Scientist: The target is a bacterial four helix bundle protein: MLEVVEDRKALSFEDLEVWQKSFAASIVVHKQSLLFPKMEQYALADQIRRASKSICANIAEGFVKQRMSRAEFKRFLSMALGSANEMLVWLKYCLELKYIDDDLCQSLASEYSSICKMLNVLHTKA

The starting minibinder is: GEEDEEEDDEVFAAAFDFFIEIKQAYEEYKKSGGSKEELKEEVKEIFKDFLDFLDEKGAEDKEFVENLLVAFLEVEGITDVAELLKSLQ

Computed backbone of the complex, before any changes:
């Protein structure tokens, strides 16, 4: 009997803690960005939506590529790490401009700092 | 001599494959409420297969590849298993 695929699902990027953490944070960022002033919707709000989602996309791509190329894995992790660092900068602007409160900023900054550390470990060790 | 790039990629992919196998065992342990001792024995068996693979390939930097496997586990929050593997190195 073939193993029932549904009971033993192949591991995907969605099963990775670093991806799940990044995705959850990106959803929070997206929802908050919708409350920014209208002028920001294609400026800072658009930028943080793109950066936060880019982390997730690059982690997923790196995961797909890891079986074929160590160098490609490291390259996509480096791009994800870059986007995670961008989020730390953008959150400072969001706080200073009062688009998010201090509690949310601390929470999101903590999440993106953790993501940066996780990605850096994987990139350095690979 | 230096390892060729194809062997380096194959050894790198193995670390990830064995990480996947360990993560699946860990998830099944959590889901089923199984014995921690049984998990440890399964992980030791997987790790032995990994070390046998590295020996078969003549991997020159076994410590690097072992540390990579441990790093995957640590990042993914499977820290008890990561510590077990460190103790077996």
């Amino acid at each position: 009997m073939l193993e029932v695929v549904e009971d033993r699902k192949a591991l995907s990027f969605e099963d990775l803690e670093v991806w799940q953490k990044s995705f959850a944070a990106s959803i929070v960022v997206h929802k908050q960005s919708l409350l920014f002033p209208k002028m920001e919707q294609y400026a800072l709000a658009d930028q943080i939506r793109r950066a936060s989602k880019s982390i997730c996309a690059n982690i997923a791509e790196g995961f797909v590529k890891q079986r074929m190329s160590r160098a490609e894995f490291k390259r996509f992790l480096s791009m994800a790490l870059g986007s995670a660092n961008e989020m730390l900068v953008w959150l400072k602007y969001c706080l200073e401009l009062k688009y998010i409160d201090d509690d949310l900023c601390q929470s999101l900054a903590s999440e993106y700092s953790s993501i940066c550390k996780m990605l850096n470990v994987l990139h350095t060790k690979a | 001599g230096e390892e060729d790039e194809e062997e380096d990629d194959e050894v790198f992919a193995a670390a990830f494959d064995f990480f996947i196998e360990i993560k699946q065992a860990y998830e099944e342990y959590k889901k089923s409420g199984g014995s921690k001792e049984e998990l440890k024995e399964e992980v030791k068996e997987i790790f032995k297969d990994f070390l046998d693979f590295l020996d078969e390939k003549g991997a020159e930097d076994k410590e690097f590849v072992e540390n990579l496997l441990v790093a995957f586990l640590e990042v993914e929050g499977i820290t008890d298993v990561a510590e077990l593997l460190k103790s077996l190195q």

All the structures and outcomes we discuss are computed predictions, plausible but untested by experiment.

The first mutant is Phe12Asp. Is predicted binding up, down or flat?

Colleague: Down. Phe12, in the binder's first helix, rests against target Gln66, Arg70, Phe73 and Ala126. Aspartate replaces that broad ring with a short, charged group, probably a poor partner for the nonpolar Phe73 and Ala126. The mutant cannot be placed reliably on the target, so the starting design remains the running best.

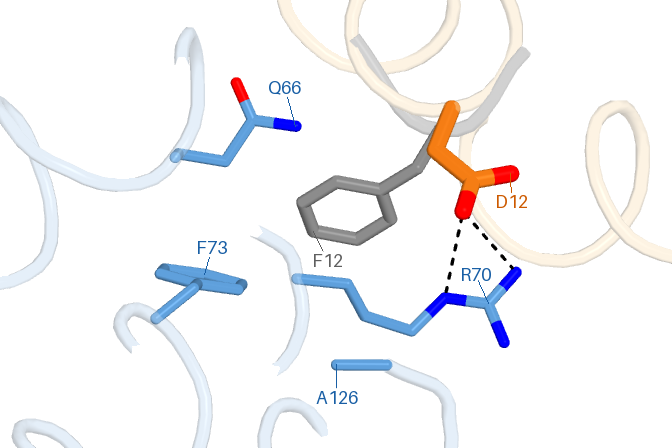
Phe12Asp, with the old side chain in gray, the new one in orange, and target Gln66, Arg70, Phe73 and Ala126 in blue. In every panel, a dashed line is a polar contact in that particular model; a bond that most other predictions lack is treated as absent in the text.

Scientist: How would you tag the prediction for Phe12Tyr+Asp17Phe+Ile20Val: better, worse or tie?

Colleague: Far worse, with no dependable bound arrangement. Tyrosine adds a hydroxyl to the ring beside target Phe73, Asp17Phe removes the charge that pairs with target Arg67, and Ile20Val shortens a side chain touching target Leu11. Any of these could contribute.

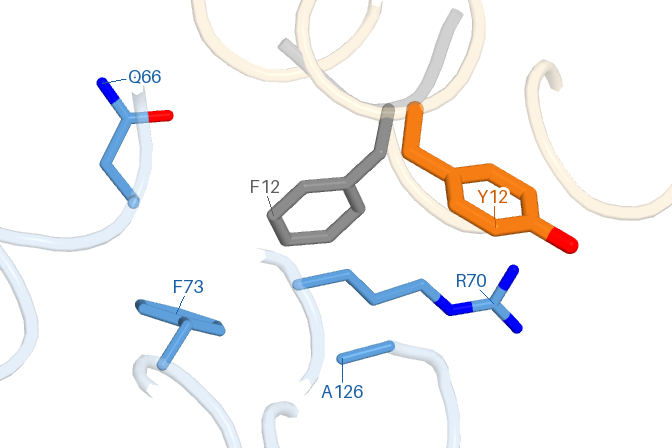
Phe12Tyr, with the mutant laid onto the earlier design's pose, beside target Gln66, Arg70, Phe73 and Ala126.

Scientist: True or false: relative to the running best, Ile20Phe+Lys62Val is expected to favor binding.

Colleague: True, and both substitutions are carried forward. Binder Ile20 reaches only target Leu11, whereas Phe20 also reaches Leu16 and Phe63. Nearby, binder Phe16 gains contact with target Phe73, and binder Lys23 gains a hydrogen bond to the backbone of target Asp15. Binder position 62 has no steady contact either way, so fuller coverage of a nonpolar patch is the likely explanation, though neither substitution is tested alone.

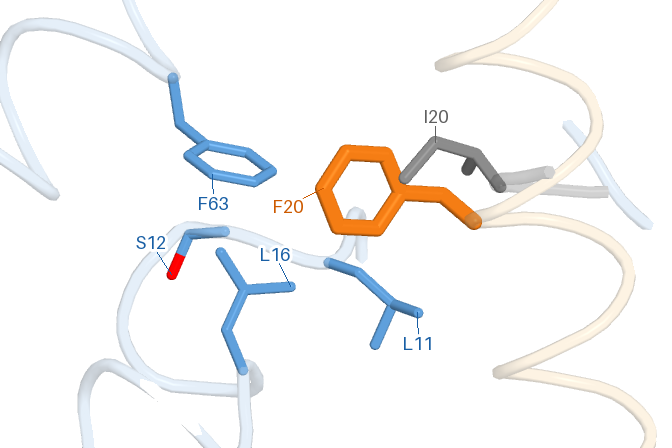
Ile20Phe beside target Leu11, Ser12, Leu16 and Phe63.

Scientist: Is complex formation predicted to be favored or disfavored by Phe12Trp+Val75Leu+Glu76Trp?

Colleague: Strongly disfavored. In the binder's third helix, Val75 sits against target Met118, Val121 and Leu122, while Glu76 hydrogen-bonds to the backbone of target Glu17 and Val18. All three replacements are larger, and Trp76 lacks the carboxylate. Crowding and lost hydrogen bonds are plausible, but there is no trustworthy complex to inspect.

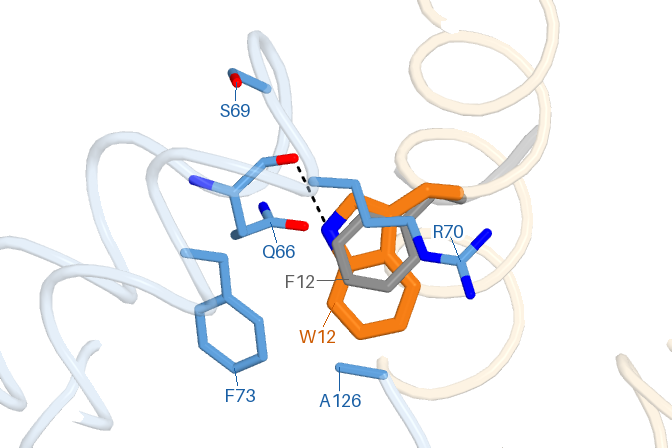
Phe12Trp beside target Gln66, Ser69, Arg70, Phe73 and Ala126.

Scientist: Is the Lys23Ile mutant a stronger binder in the predictions?

Colleague: No, it is predicted to be weaker. Binder Lys23 lies against target Leu11 and Asp15 and hydrogen-bonds to the Asp15 backbone. Isoleucine is shorter, has no amino group at its tip, and keeps no steady contact. Binder Phe20 also loses touch with target Leu16, suggesting that the lysine helps seat this stretch of helix.

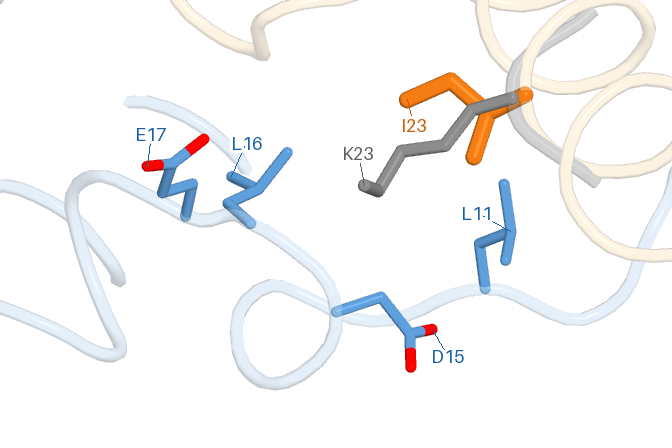
Lys23Ile beside target Leu11, Asp15, Leu16 and Glu17.

Scientist: Up, down or flat: modelled binding after Asp9Ser+Ala13Val+Phe64Glu?

Colleague: Down. Binder Asp9 touches target Ser69 and hydrogen-bonds to the backbone of target Arg70, while Ser9 only grazes target Met68. Binder Phe64 lies against target Arg70 and Ala126, while Glu64 hardly reaches Arg70 despite its opposite charge. Binder position 13 meets target Arg67 either way. Farther off, binder Lys23 loses its hold on target Leu11 and Asp15, so the cost may be spread across the interface.

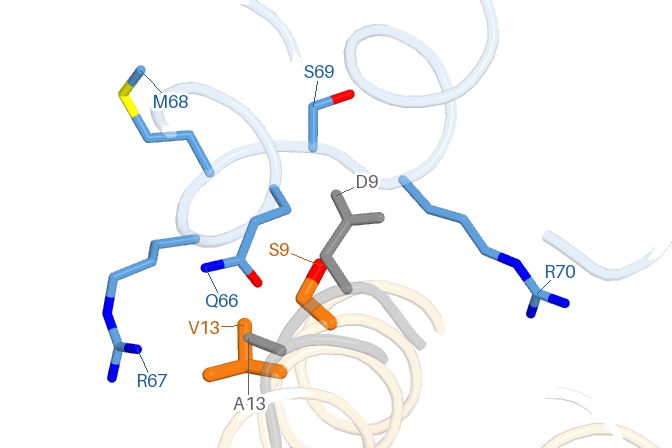
Asp9Ser+Ala13Val beside target Gln66, Arg67, Met68, Ser69 and Arg70.

Scientist: Better, worse or tie for the Val75Phe prediction?

Colleague: Worse by a wide margin. The compact binder valine nestles against target Met118, Val121 and Leu122, and with phenylalanine no convincing complex emerges. Both residues are hydrophobic, so size or shape is the likely problem: this patch seems to have little room for a ring.

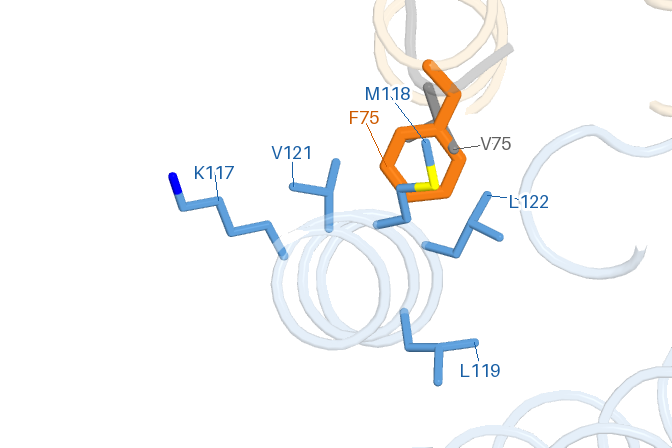
Val75Phe beside target Lys117, Met118, Leu119, Val121 and Leu122.

Scientist: True or false: Phe12Met+Phe72Asn would improve predicted binding over the running best.

Colleague: False; it is predicted to disfavor binding greatly. Binder Phe12 and Phe72 approach target Phe73 from different helices, and Phe72 also touches target Leu122. The mutant removes both rings, puts a polar amide in place of one, and has no reliable placement. Dismantling that aromatic cluster is a reasonable explanation, though each substitution's share is unknown.

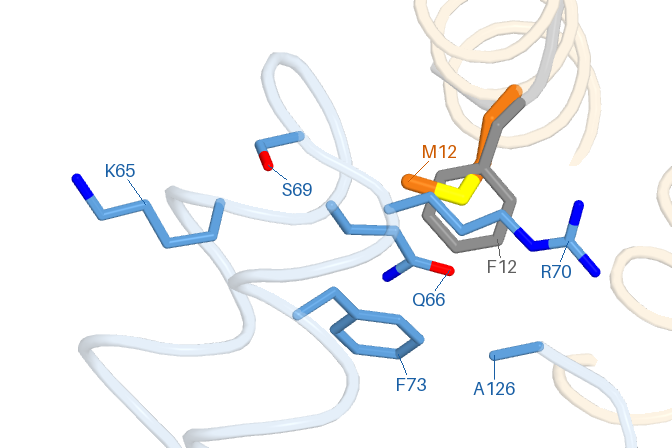
Phe12Met beside target Lys65, Gln66, Ser69, Arg70, Phe73 and Ala126.

Scientist: Does Asp9Tyr+Phe12Glu+Glu42Tyr favor or disfavor the modelled complex?

Colleague: It disfavors it heavily, leaving the binder's position uncertain. Tyr9 replaces the aspartate that bonds to the backbone of target Arg70, and Glu12 puts a charge where a ring meets target Phe73. Binder Glu42 has no steady contact in the running best. The result echoes Phe12Asp, but cannot be assigned to position 12 alone.

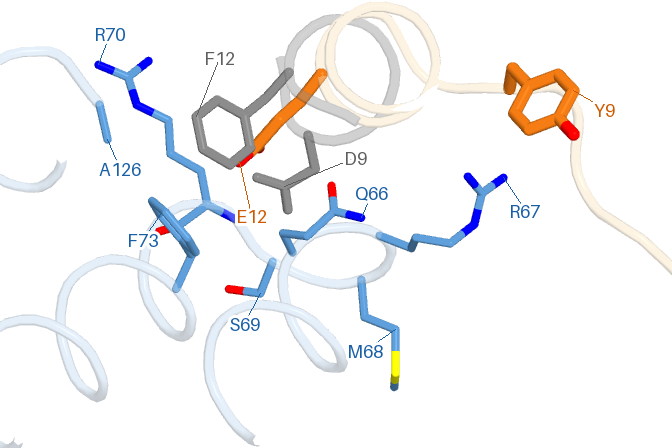
Asp9Tyr+Phe12Glu, with the mutant laid onto the earlier design's pose, near target Gln66, Ser69, Arg70, Phe73 and Ala126.

Scientist: Is Glu27Met expected to make a stronger binder?

Colleague: Yes, predicted binding is stronger, and Met27 joins the running best. Neither side chain at this first-helix position touches the target steadily in this comparison, so the contacts do not explain the gain.

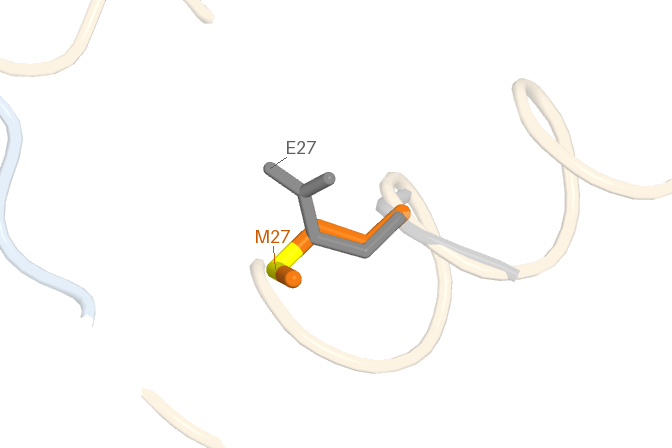
Glu27Met, with no target residue close enough to be drawn.

Scientist: After Phe16Met, is computed binding up, down or flat?

Colleague: Up by a lot, and Met16 is kept. In the running best, binder Phe16 touches target Gln66 and Phe73. Methionine keeps Gln66 and meets target Phe63 in place of Phe73. It is still nonpolar but slimmer and more flexible, so it may fit between the helices more comfortably than a rigid ring. As the only substitution, it gets the credit.

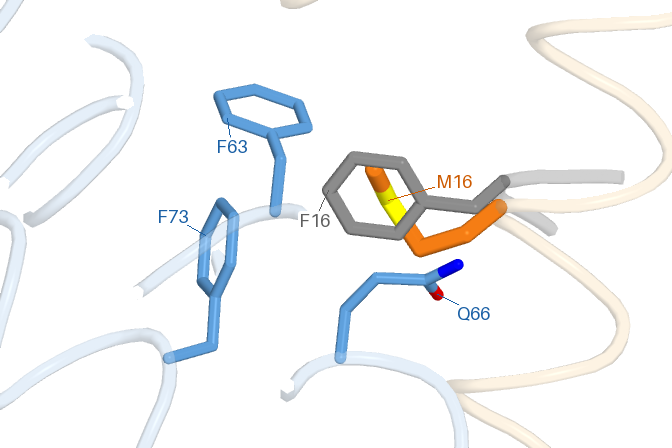
Phe16Met beside target Phe63, Gln66 and Phe73.

Scientist: Tag the prediction for Phe12Asn+Phe72Tyr: better, worse or tie.

Colleague: Much worse, with no credible bound structure. Both binder phenylalanines contact target Phe73 and Ala126. Asparagine gives up one ring, and tyrosine adds a hydroxyl to the other, near target Leu122. Burying polar groups without partners is costly and may be the trouble here, though this pair does not tell us how Tyr72 would fare alone.

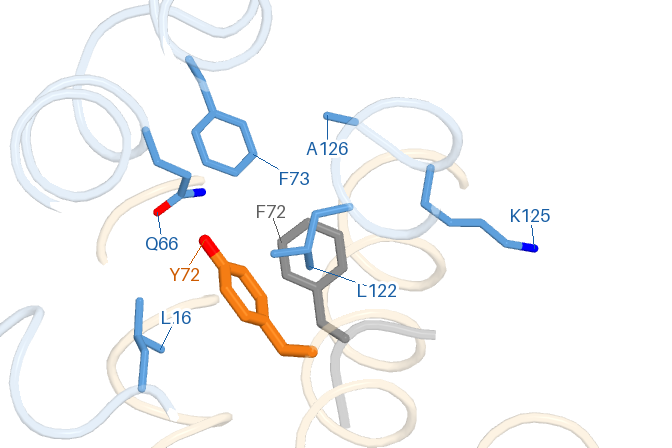
Phe72Tyr beside target Leu16, Gln66, Phe73, Leu122, Lys125 and Ala126.

Scientist: True or false: relative to the running best, Ala71Ile+Val75Phe is predicted to favor binding.

Colleague: False; predicted binding falls sharply, and the mutant has no reliable placement. Binder Ala71 rests against target Lys125, and binder Val75 against target Met118, Val121 and Leu122. Both replacements add bulk. Val75Phe is very damaging alone, so it could account for this result, leaving the effect of Ile71 unknown.

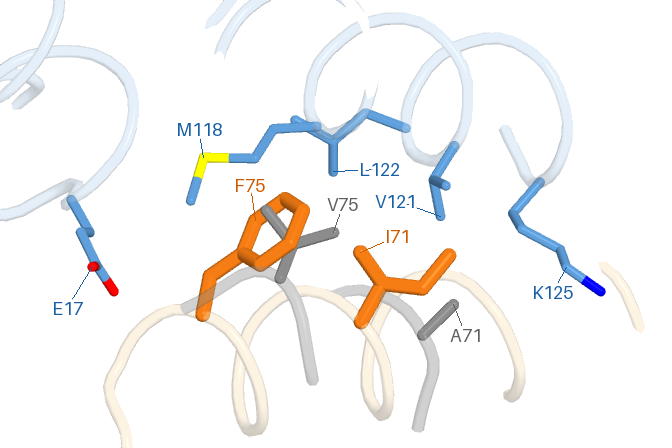
Ala71Ile+Val75Phe beside target Glu17, Met118, Val121, Leu122 and Lys125.

Scientist: Is complex formation predicted to be favored or disfavored by Gln24Gly+Phe64Lys+Val65Glu?

Colleague: Favored, and all three enter the running best. Binder Val65 has no steady contact, whereas Glu65 forms a salt bridge with target Arg70. Binder Asp9 and Phe12 also pick up target Ser69. The other changes look less helpful: Lys64 trades the ring's contacts with target Arg70 and Ala126 for a positive charge near that arginine. Gly24 loses the glutamine's hydrogen bond to the backbone of target Lys9 and only brushes target Arg8 and Leu11. The salt bridge may outweigh those costs, but no mutant isolates it.

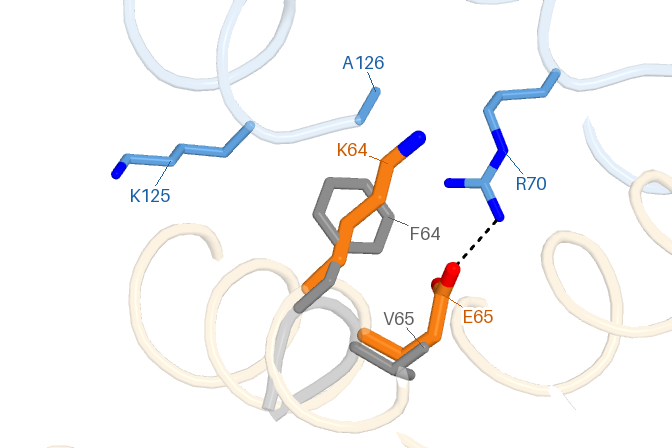
Phe64Lys+Val65Glu beside target Arg70, Lys125 and Ala126.

Scientist: Is the Glu42Asp mutant predicted to bind more strongly?

Colleague: No, it is expected to bind about as well, and is not kept. Glu42, in the binder's second helix, now forms a salt bridge with target Arg8. The shorter aspartate loses it, and binder Lys23 loses contact with target Leu16. Neither interaction appears to matter much.

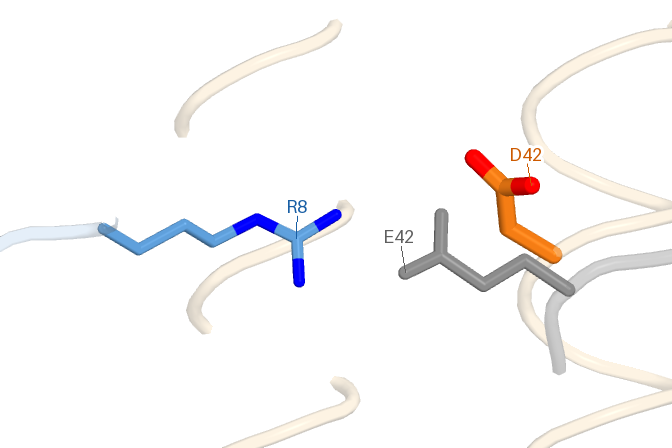
Glu42Asp beside target Arg8.

Scientist: Up, down or flat: predicted binding after Ala25Gly?

Colleague: Flat, so the running best stands. Binder Ala25 only skims target Arg8, and glycine makes no steady contact. The methyl group probably adds little to the interface.

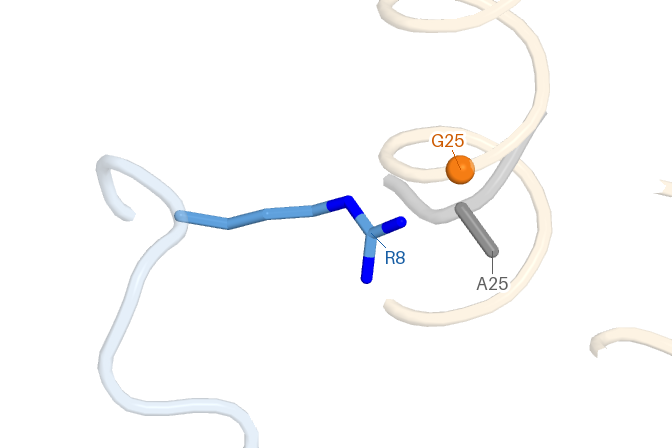
Ala25Gly beside target Arg8.

Scientist: Is the prediction for Asp9Glu better, worse or a tie?

Colleague: A tie, and binder Asp9 stays. Glutamate still touches target Ser69 but loses the hydrogen bond to the backbone of target Arg70, and binder Phe12 and Phe72 lose contact with target Ala126. That hydrogen bond seems dispensable here, at least when the negative charge remains.

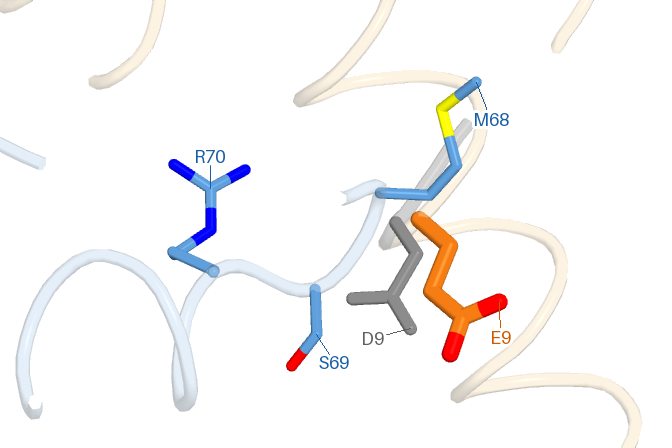
Asp9Glu beside target Met68, Ser69 and Arg70.

Scientist: True or false: Asp8Tyr+Glu65Trp would favor modelled binding.

Colleague: False; it is predicted to disfavor binding. Binder Asp8 and Glu65 each form a salt bridge with target Arg70. Tyr8 instead lies against target Arg67 and Met68, and Trp65 finds no steady partner. Binder Asp9 takes up a salt bridge with Arg70, but gives up its backbone hydrogen bond and its contact with target Ser69. That exchange apparently does not make up for the lost acids.

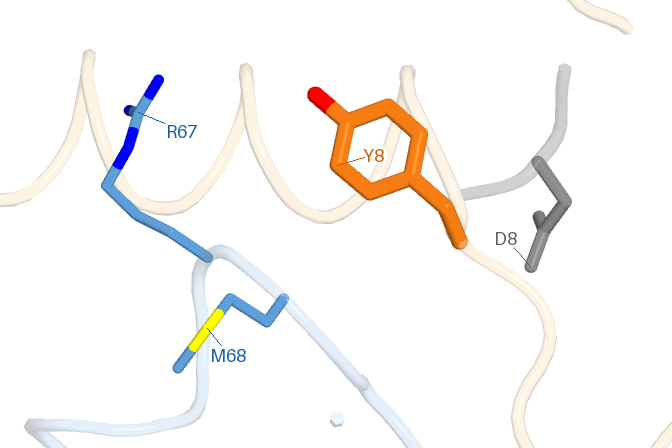
Asp8Tyr, with the old binder laid onto the new pose, beside target Arg67 and Met68.

Scientist: Which design is best overall?

Colleague: The one carrying Phe16Met+Ile20Phe+Gln24Gly+Glu27Met+Lys62Val+Phe64Lys+Val65Glu, predicted to bind far better than the start. Its sequence is: GEEDEEEDDEVFAAAMDFFFEIKGAYMEYKKSGGSKEELKEEVKEIFKDFLDFLDEKGAEDVEKEENLLVAFLEVEGITDVAELLKSLQ

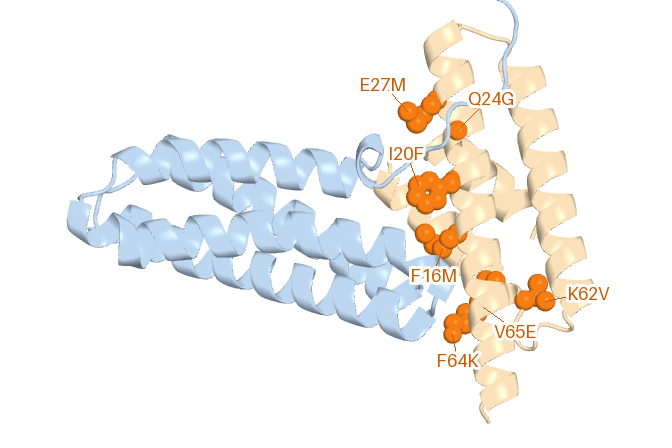
The whole final complex, with the target in pale blue, the binder in pale orange, and side chains that differ from the start as orange spheres.

Scientist: What does this target want from a binder?

Colleague: The predictions favor a well-fitted nonpolar face on the binder's first and third helices. Binder Phe12 and Phe72 flank target Phe73, flexible Met16 meets target Phe63, and aromatic Phe20 spans target Leu11, Leu16 and Phe63. Compact Val75 suits the patch of target Met118, Val121 and Leu122. Methionine is also preferred to glutamate at binder position 27, which touches target Leu11 in the final complex.

Around that face, the favored design has binder Lys23 bonding to the backbone of target Asp15, binder Glu76 to the backbone of target Glu17 and Val18, and acids at binder positions 8 and 65 pairing with target Arg70. Of these, only Lys23 is tested alone.

The predictions argue against a bulky ring at binder position 75, isoleucine at 23, and removing the acids at 8 and 65 together. They also favor leaving binder Phe12 in place: every mutant that replaces it fares worse, although only Phe12Asp changes it by itself.